# Reshaping a minibinder against RemB

The target is RemB, an extracellular matrix regulator from Alicyclobacillus.

Target sequence: MFIHIGGDTMVALDDIIGIFPIRVQQEPAVQKLLERLEREERTQTVDVGEVKSMVLTDRTAYFSPISSATLKRRASILETSERIEFR

Starting binder: MSRKNMTPKEKIEEIKEIVKEGKEEYLKIAQEIVEDPSFSIRTRAKAALIVMIIKGSPALNDLEGVSLSFLDDAIELPEKIKKLIN

Computed backbone of the complex, before any changes:
Amino acid sequence: MFIHIGGDTMVALDDIIGIFPIRVQQEPAVQKLLERLEREERTQTVDVGEVKSMVLTDRTAYFSPISSATLKRRASILETSERIEFR
Amino acid sequence: MSRKNMTPKEKIEEIKEIVKEGKEEYLKIAQEIVEDPSFSIRTRAKAALIVMIIKGSPALNDLEGVSLSFLDDAIELPEKIKKLIN
Repeated sequence: MFIHIGGDTMVALDDIIGIFPIRVQQEPAVQKLLERLEREERTQTVDVGEVKSMVLTDRTAYFSPISSATLKRRASILETSERIEFR
Repeated sequence: MSRKNMTPKEKIEEIKEIVKEGKEEYLKIAQEIVEDPSFSIRTRAKAALIVMIIKGSPALNDLEGVSLSFLDDAIELPEKIKKLIN
């Protein structure tokens, strides 16, 4: 299952670690993580416009103009159970 | 009760209780994990959450947008760190 997070970018639900409002970037621990990921070339802005959310995956931190509430709602609609178990 | 039946807020409170004693040691280890590229992005994100919890970050109030599975996994990291401290 994939969700659209802006521009031409689709992300597999199974790869998503978390969907966060962009203001979490103000936290020093998040800044340090994102600085490391940027040096590792693991960040991507997916579309034009004001960034409203960060979609963190196992491979990449995506910055999206779609709000975290909207993206979480899309992810929740696609899930068929209260809990997801994966290997 | 299983952590899988807990709300996001309840899971954050459980992490607070786990790290309540020895916050300085948990903070040091979590900060080192955040900056260490030998750990997966998922593990480094869990460590960043531990740092935010210990420091009482106001961004914790914004976690309603956090994915369904992340907080389930995040409780395991402080438990693993506790074993290293003890």

All structures here are computed, and effects on binding are judged from those models rather than measured.

## Mutant 1

R42->Q and R44->M in the binder's helix 3, with F70->W in helix 5, are predicted to be very damaging. The two arginines form salt bridges with target D58 and E40, respectively, and their neutral replacements keep only nonpolar contacts. Tryptophan reaches target F20 as well as I17, but the pose shifts. Lost charge pairing is a plausible cause, and the starting design remains the incumbent.

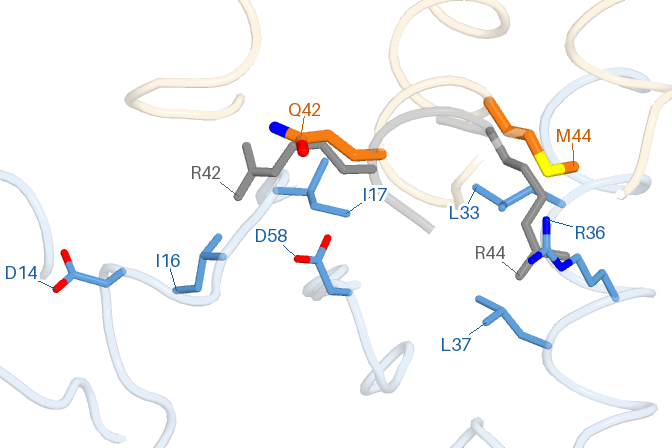
R44->M and R42->Q near target I17, L33, R36 and D58, with old side chains gray, new ones orange and target residues blue. In every panel, a dashed line is a polar contact in that particular model; a bond that most other predictions lack is treated as absent in the text.

## Mutant 2

Predicted affinity falls sharply with P37->A in a loop and I41->F and A48->I in helix 3. Binder I41 normally nestles among target L37, L56, D58 and R59, while the other two positions only graze the target. A phenyl ring may be too bulky there, but the mutant has no reliable modelled pose to check this against.

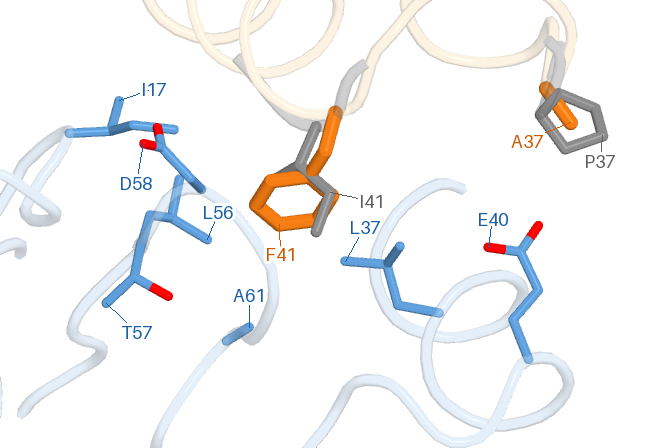
I41->F and P37->A, with target L37, E40, L56 and D58.

## Mutant 3

The combination of A48->I, D62->E in helix 4 and S69->W in helix 5 is expected to hurt. Isoleucine reaches target A29, V30 and L33, glutamate preserves the salt bridge to target R23, and tryptophan finds target I19 and A75. However, binder V34 loses target K32 and L33, and binder V51 loses A29. The new contacts may come at the expense of the existing fit.

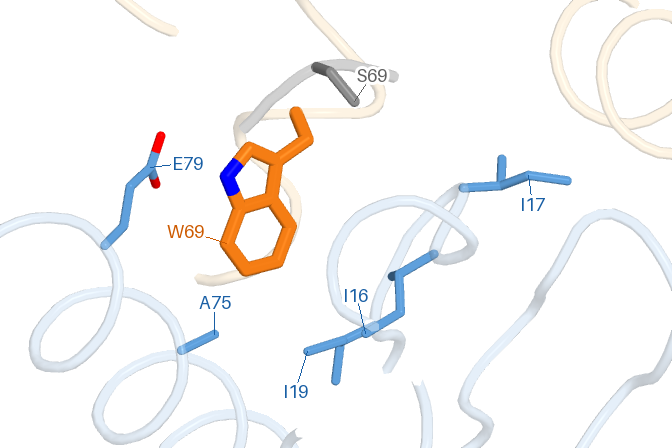
S69->W, with target I19 and A75.

## Mutant 4

With L49->A in helix 3 and S57->D in a loop, predicted affinity falls. Position 49 makes no lasting contact with the target either way. Serine 57 hydrogen-bonds to target E27, whereas aspartate puts a negative charge beside that glutamate, so repulsion is a likely contributor. Binder S67 also loses its hydrogen bond to the backbone of target I17.

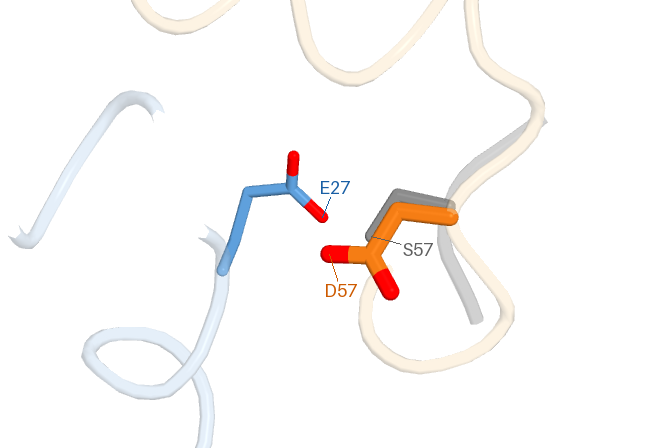
S57->D beside target E27.

## Mutant 5

R42->E, S57->A and S69->A together are predicted to be damaging. Glutamate still touches target I17 but cannot pair with target D58 as arginine does. Alanine 57 stays against target E27 without the hydrogen bond, and position 69 remains off the interface. Binder S67 again loses its bond to I17, so several polar losses could share the blame.

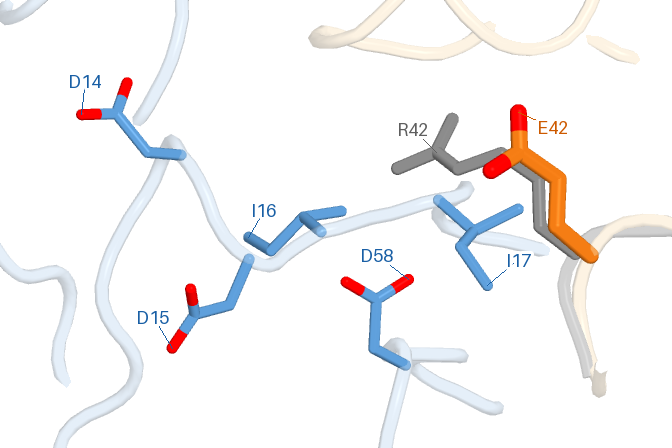
R42->E, with target I17 and D58.

## Mutant 6

A steep drop in predicted affinity follows R42->W, A48->F and, in helix 5, L68->V. Tryptophan lies against target I17 and D58 but forms no salt bridge. Phenylalanine reaches target A29 and V30, while position 68 has no regular target partner. Binder V34, R44 and S67 all give up contacts, suggesting that the large rings disturb their surroundings.

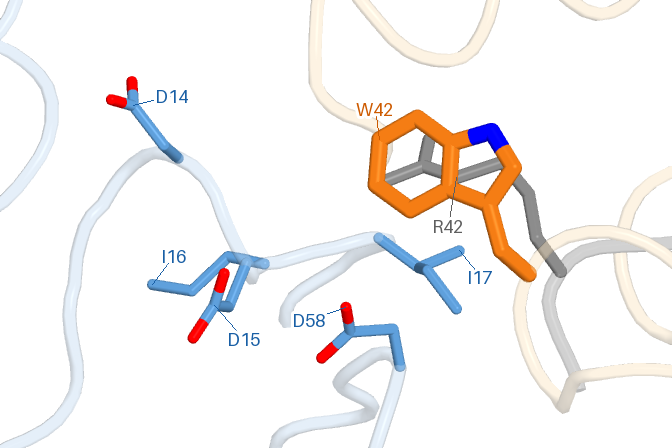
R42->W, with target I17 and D58.

## Mutant 7

R44->H, the loop substitution L63->F and F70->Y are expected to hurt. Histidine touches target K32 and L33 but drops the salt bridge to target E40. Both new aromatic side chains meet target F20, yet the pose shifts and binder V66 loses that same residue. As in mutant 1, positions 44 and 70 change together, so their roles in the shift cannot be separated.

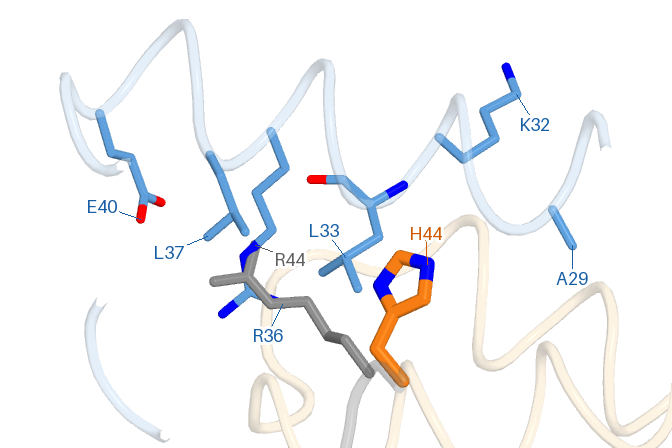
R44->H, with target K32, L33 and E40.

## Mutant 8

E35->W in helix 2 and E64->Q in a loop are predicted to be tolerated, with no clear change. Tryptophan trades a salt bridge with target K32 for contact along target K32, E35, R36 and R39. Glutamine makes a backbone hydrogen bond with target R87, while binder R44 and D62 lose some packing. Gains and losses may cancel, and the incumbent stays.

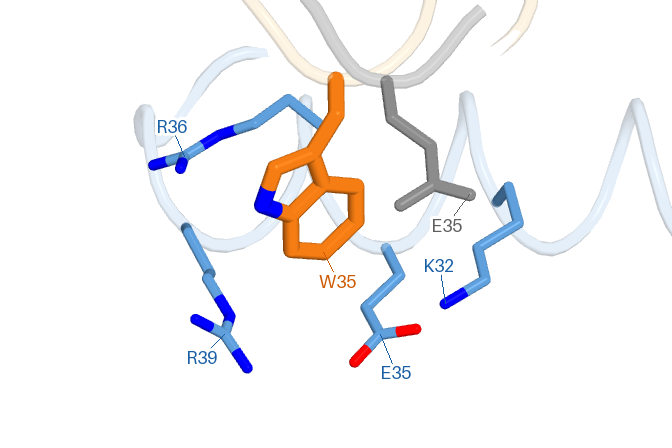
E35->W, with target K32, E35, R36 and R39.

## Mutant 9

Predicted affinity falls for E35->K, P37->A and S57->N. Asparagine keeps the hydrogen bond to target E27, and alanine only brushes the target. Lysine replaces the salt bridge to target K32 with a meeting of like charges. Since mutant 8 gives up that bridge at no net cost, the added positive charge is the more plausible culprit.

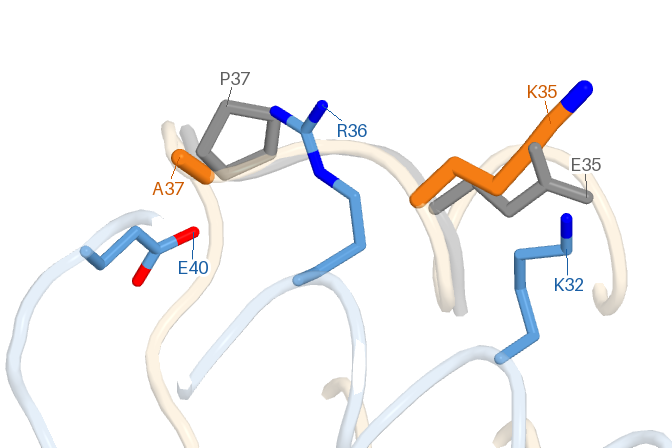
E35->K and P37->A, with target K32, R36 and E40.

## Mutant 10

I41->T, A48->Q and, in helix 4, A59->K are predicted to be severely damaging. The model cannot place this binder with confidence, leaving no new contacts to interpret. Threonine and glutamine bring polar groups to positions near target L37 and A29, respectively, which may be unfavorable. Any attraction between lysine and target E27, the neighbor of binder A59, evidently fails to compensate.

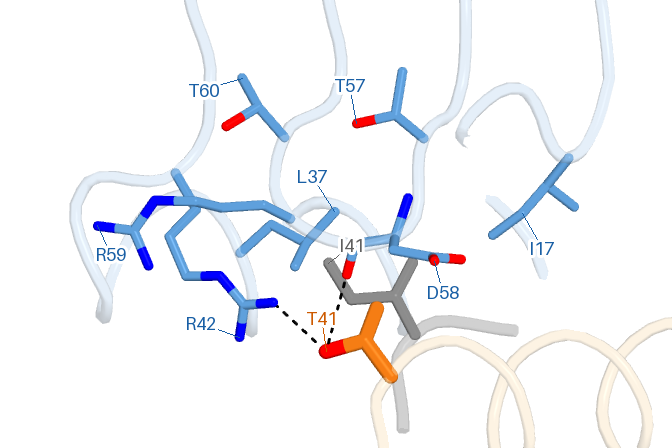
I41->T, with target L37, D58 and R59.

## Mutant 11

A48->M with E64->D is predicted to be advantageous. Where alanine just skims target A29, methionine covers A29, V30 and L33. Aspartate turns a marginal contact with target K72 into a salt bridge, and binder A45 and D62 gain target I17 and V24, respectively.

Isoleucine reaches the same hydrophobic patch in mutant 3, but neighboring contacts suffer there. Methionine's flexible, unbranched chain may fit more easily, although neither substitution is tested alone. Both carry forward in the new incumbent.

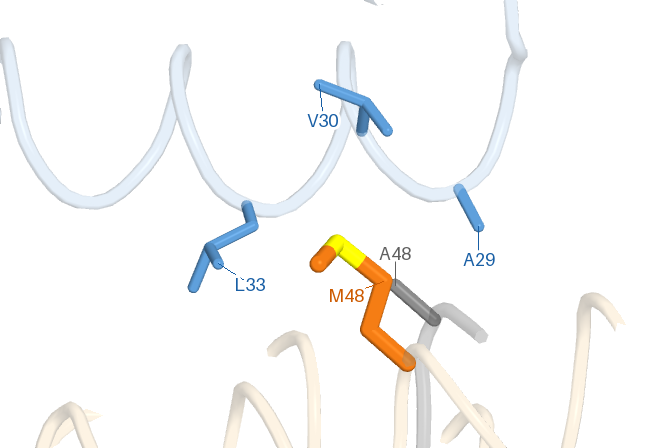
A48->M, with target A29, V30 and L33.

## Mutant 12

Against this incumbent, R42->Q with P58->K in helix 4 is expected to hurt. Glutamine touches target I17 and D58 but has no charge to sustain the salt bridge. Lysine loses proline's faint contact with target E27. Extra contacts from binder E35 and M52 do not make up the difference, which again points to the value of arginine at position 42.

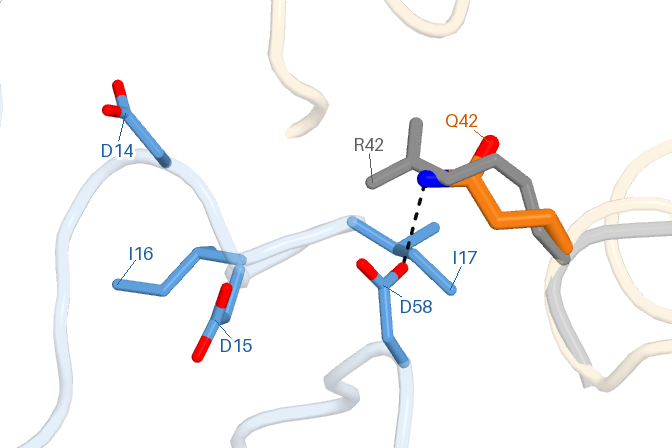
R42->Q, with target I17 and D58.

## Mutant 13

Predicted affinity holds about level with I41->V and A59->F. The smaller valine keeps target L37 and D58 but no longer reaches target R42, L56 or R59. Phenylalanine extends position 59's contact from target E27 to R23 and Q26, perhaps offsetting that loss. Neither substitution is kept.

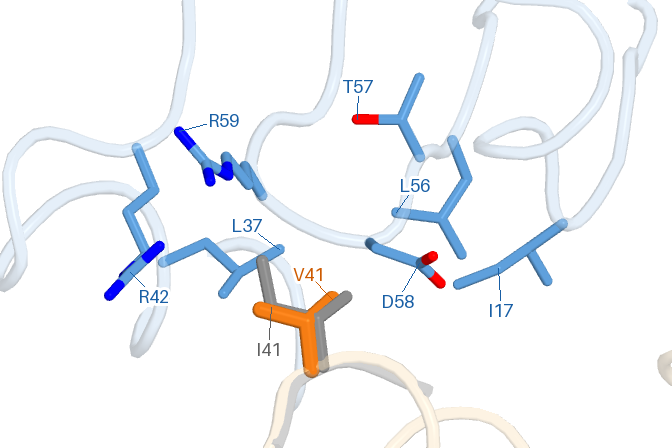
I41->V, with target L37, R42, L56, D58 and R59.

## Mutant 14

V34->F in helix 2, M52->K in helix 3 and D62->Q are expected to hurt badly. The pose shifts, and none of the new side chains stays in contact with the target. Position 34 loses target K32 and L33, while position 62 loses target P21, V24 and the R23 salt bridge. Crowding by phenylalanine, a charge near target A29 and V30, or the neutralized aspartate could each contribute.

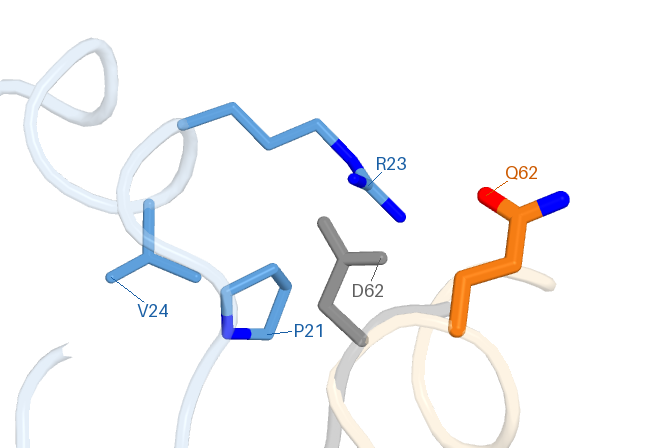
D62->Q, with target P21, R23 and V24.

## Mutant 15

Predicted affinity rises with Q31->E in helix 2, K46->M in helix 3 and V66->I in a loop. Only position 66 consistently touches the target, and the slightly larger isoleucine may fit better against target F20. Binder E35, D62 and S67 gain contacts with target R36, R23 and I17, respectively, while binder I41 loses target L56. The contacts do not reveal what positions 31 and 46 contribute. All three substitutions join the incumbent.

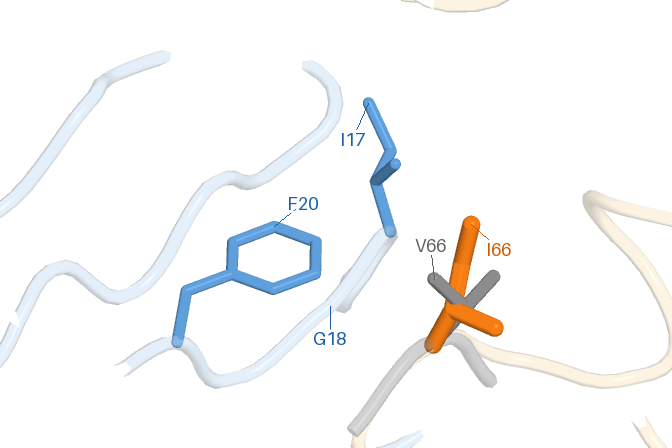
V66->I, with target I17, G18 and F20.

## Mutant 16

V51->L and M52->L in helix 3, together with F70->S, are predicted to be highly damaging. Both leucines touch target A29, and position 52 keeps target E27. Serine hydrogen-bonds to the backbone of target I17 but gives up phenylalanine's packing against that residue, probably a poor trade. Binder S67 also loses its packing there, and binder E35 loses a salt bridge to target R36.

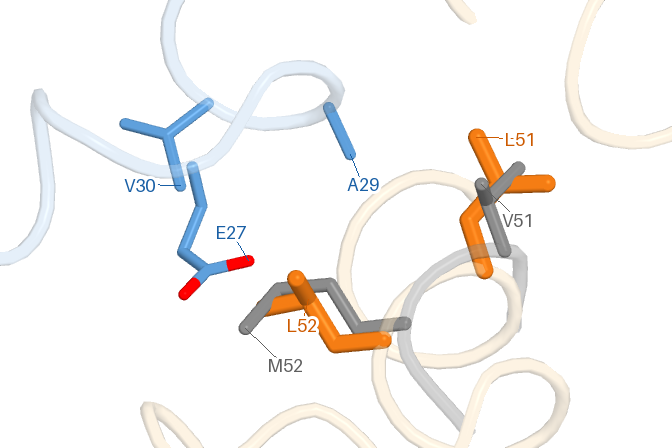
M52->L and V51->L, with target E27, A29 and V30.

## What RemB asks of a binder

The best design is mutant 15, carrying Q31->E, K46->M, A48->M, E64->D and V66->I. Its modelled interface is confident, and it is predicted to bind far better than the starting design.

Final binder: MSRKNMTPKEKIEEIKEIVKEGKEEYLKIAEEIVEDPSFSIRTRAMAMLIVMIIKGSPALNDLDGISLSFLDDAIELPEKIKKLIN

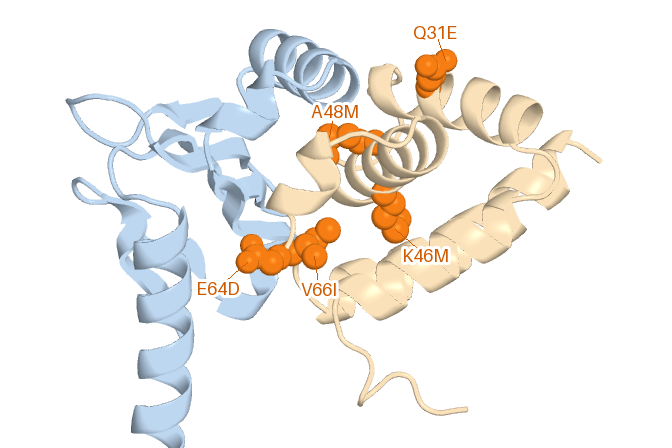
The final complex, with the target pale blue, the binder pale orange and side chains that differ from the start as orange spheres.

The predictions favor well-fitted nonpolar side chains over two target surfaces. Binder V34, M48 and V51 cover the helical patch around target A29, V30 and L33, with a branched aliphatic residue at binder position 41 against target L37. Binder A45, L63, I66 and F70 cover the strand bearing target I17 and F20, where binder G65 and S67 add backbone hydrogen bonds.

Around these surfaces, the models favor complementary charges: binder R42 with target D58, R44 with E40, D62 with R23, D64 with K72, and the more replaceable E35 with R36. A neutral hydrogen-bond donor such as binder S57 suits target E27.

The predictions argue against removing either binder arginine, placing like charges beside target E27 or K32, and putting polar residues at binder positions 41, 48 or 70. Aromatic rings appear to be tolerated at 35 and 59 but accompany large losses at 34, 41 and 48. Because every mutant combines substitutions, each of these preferences remains an inference.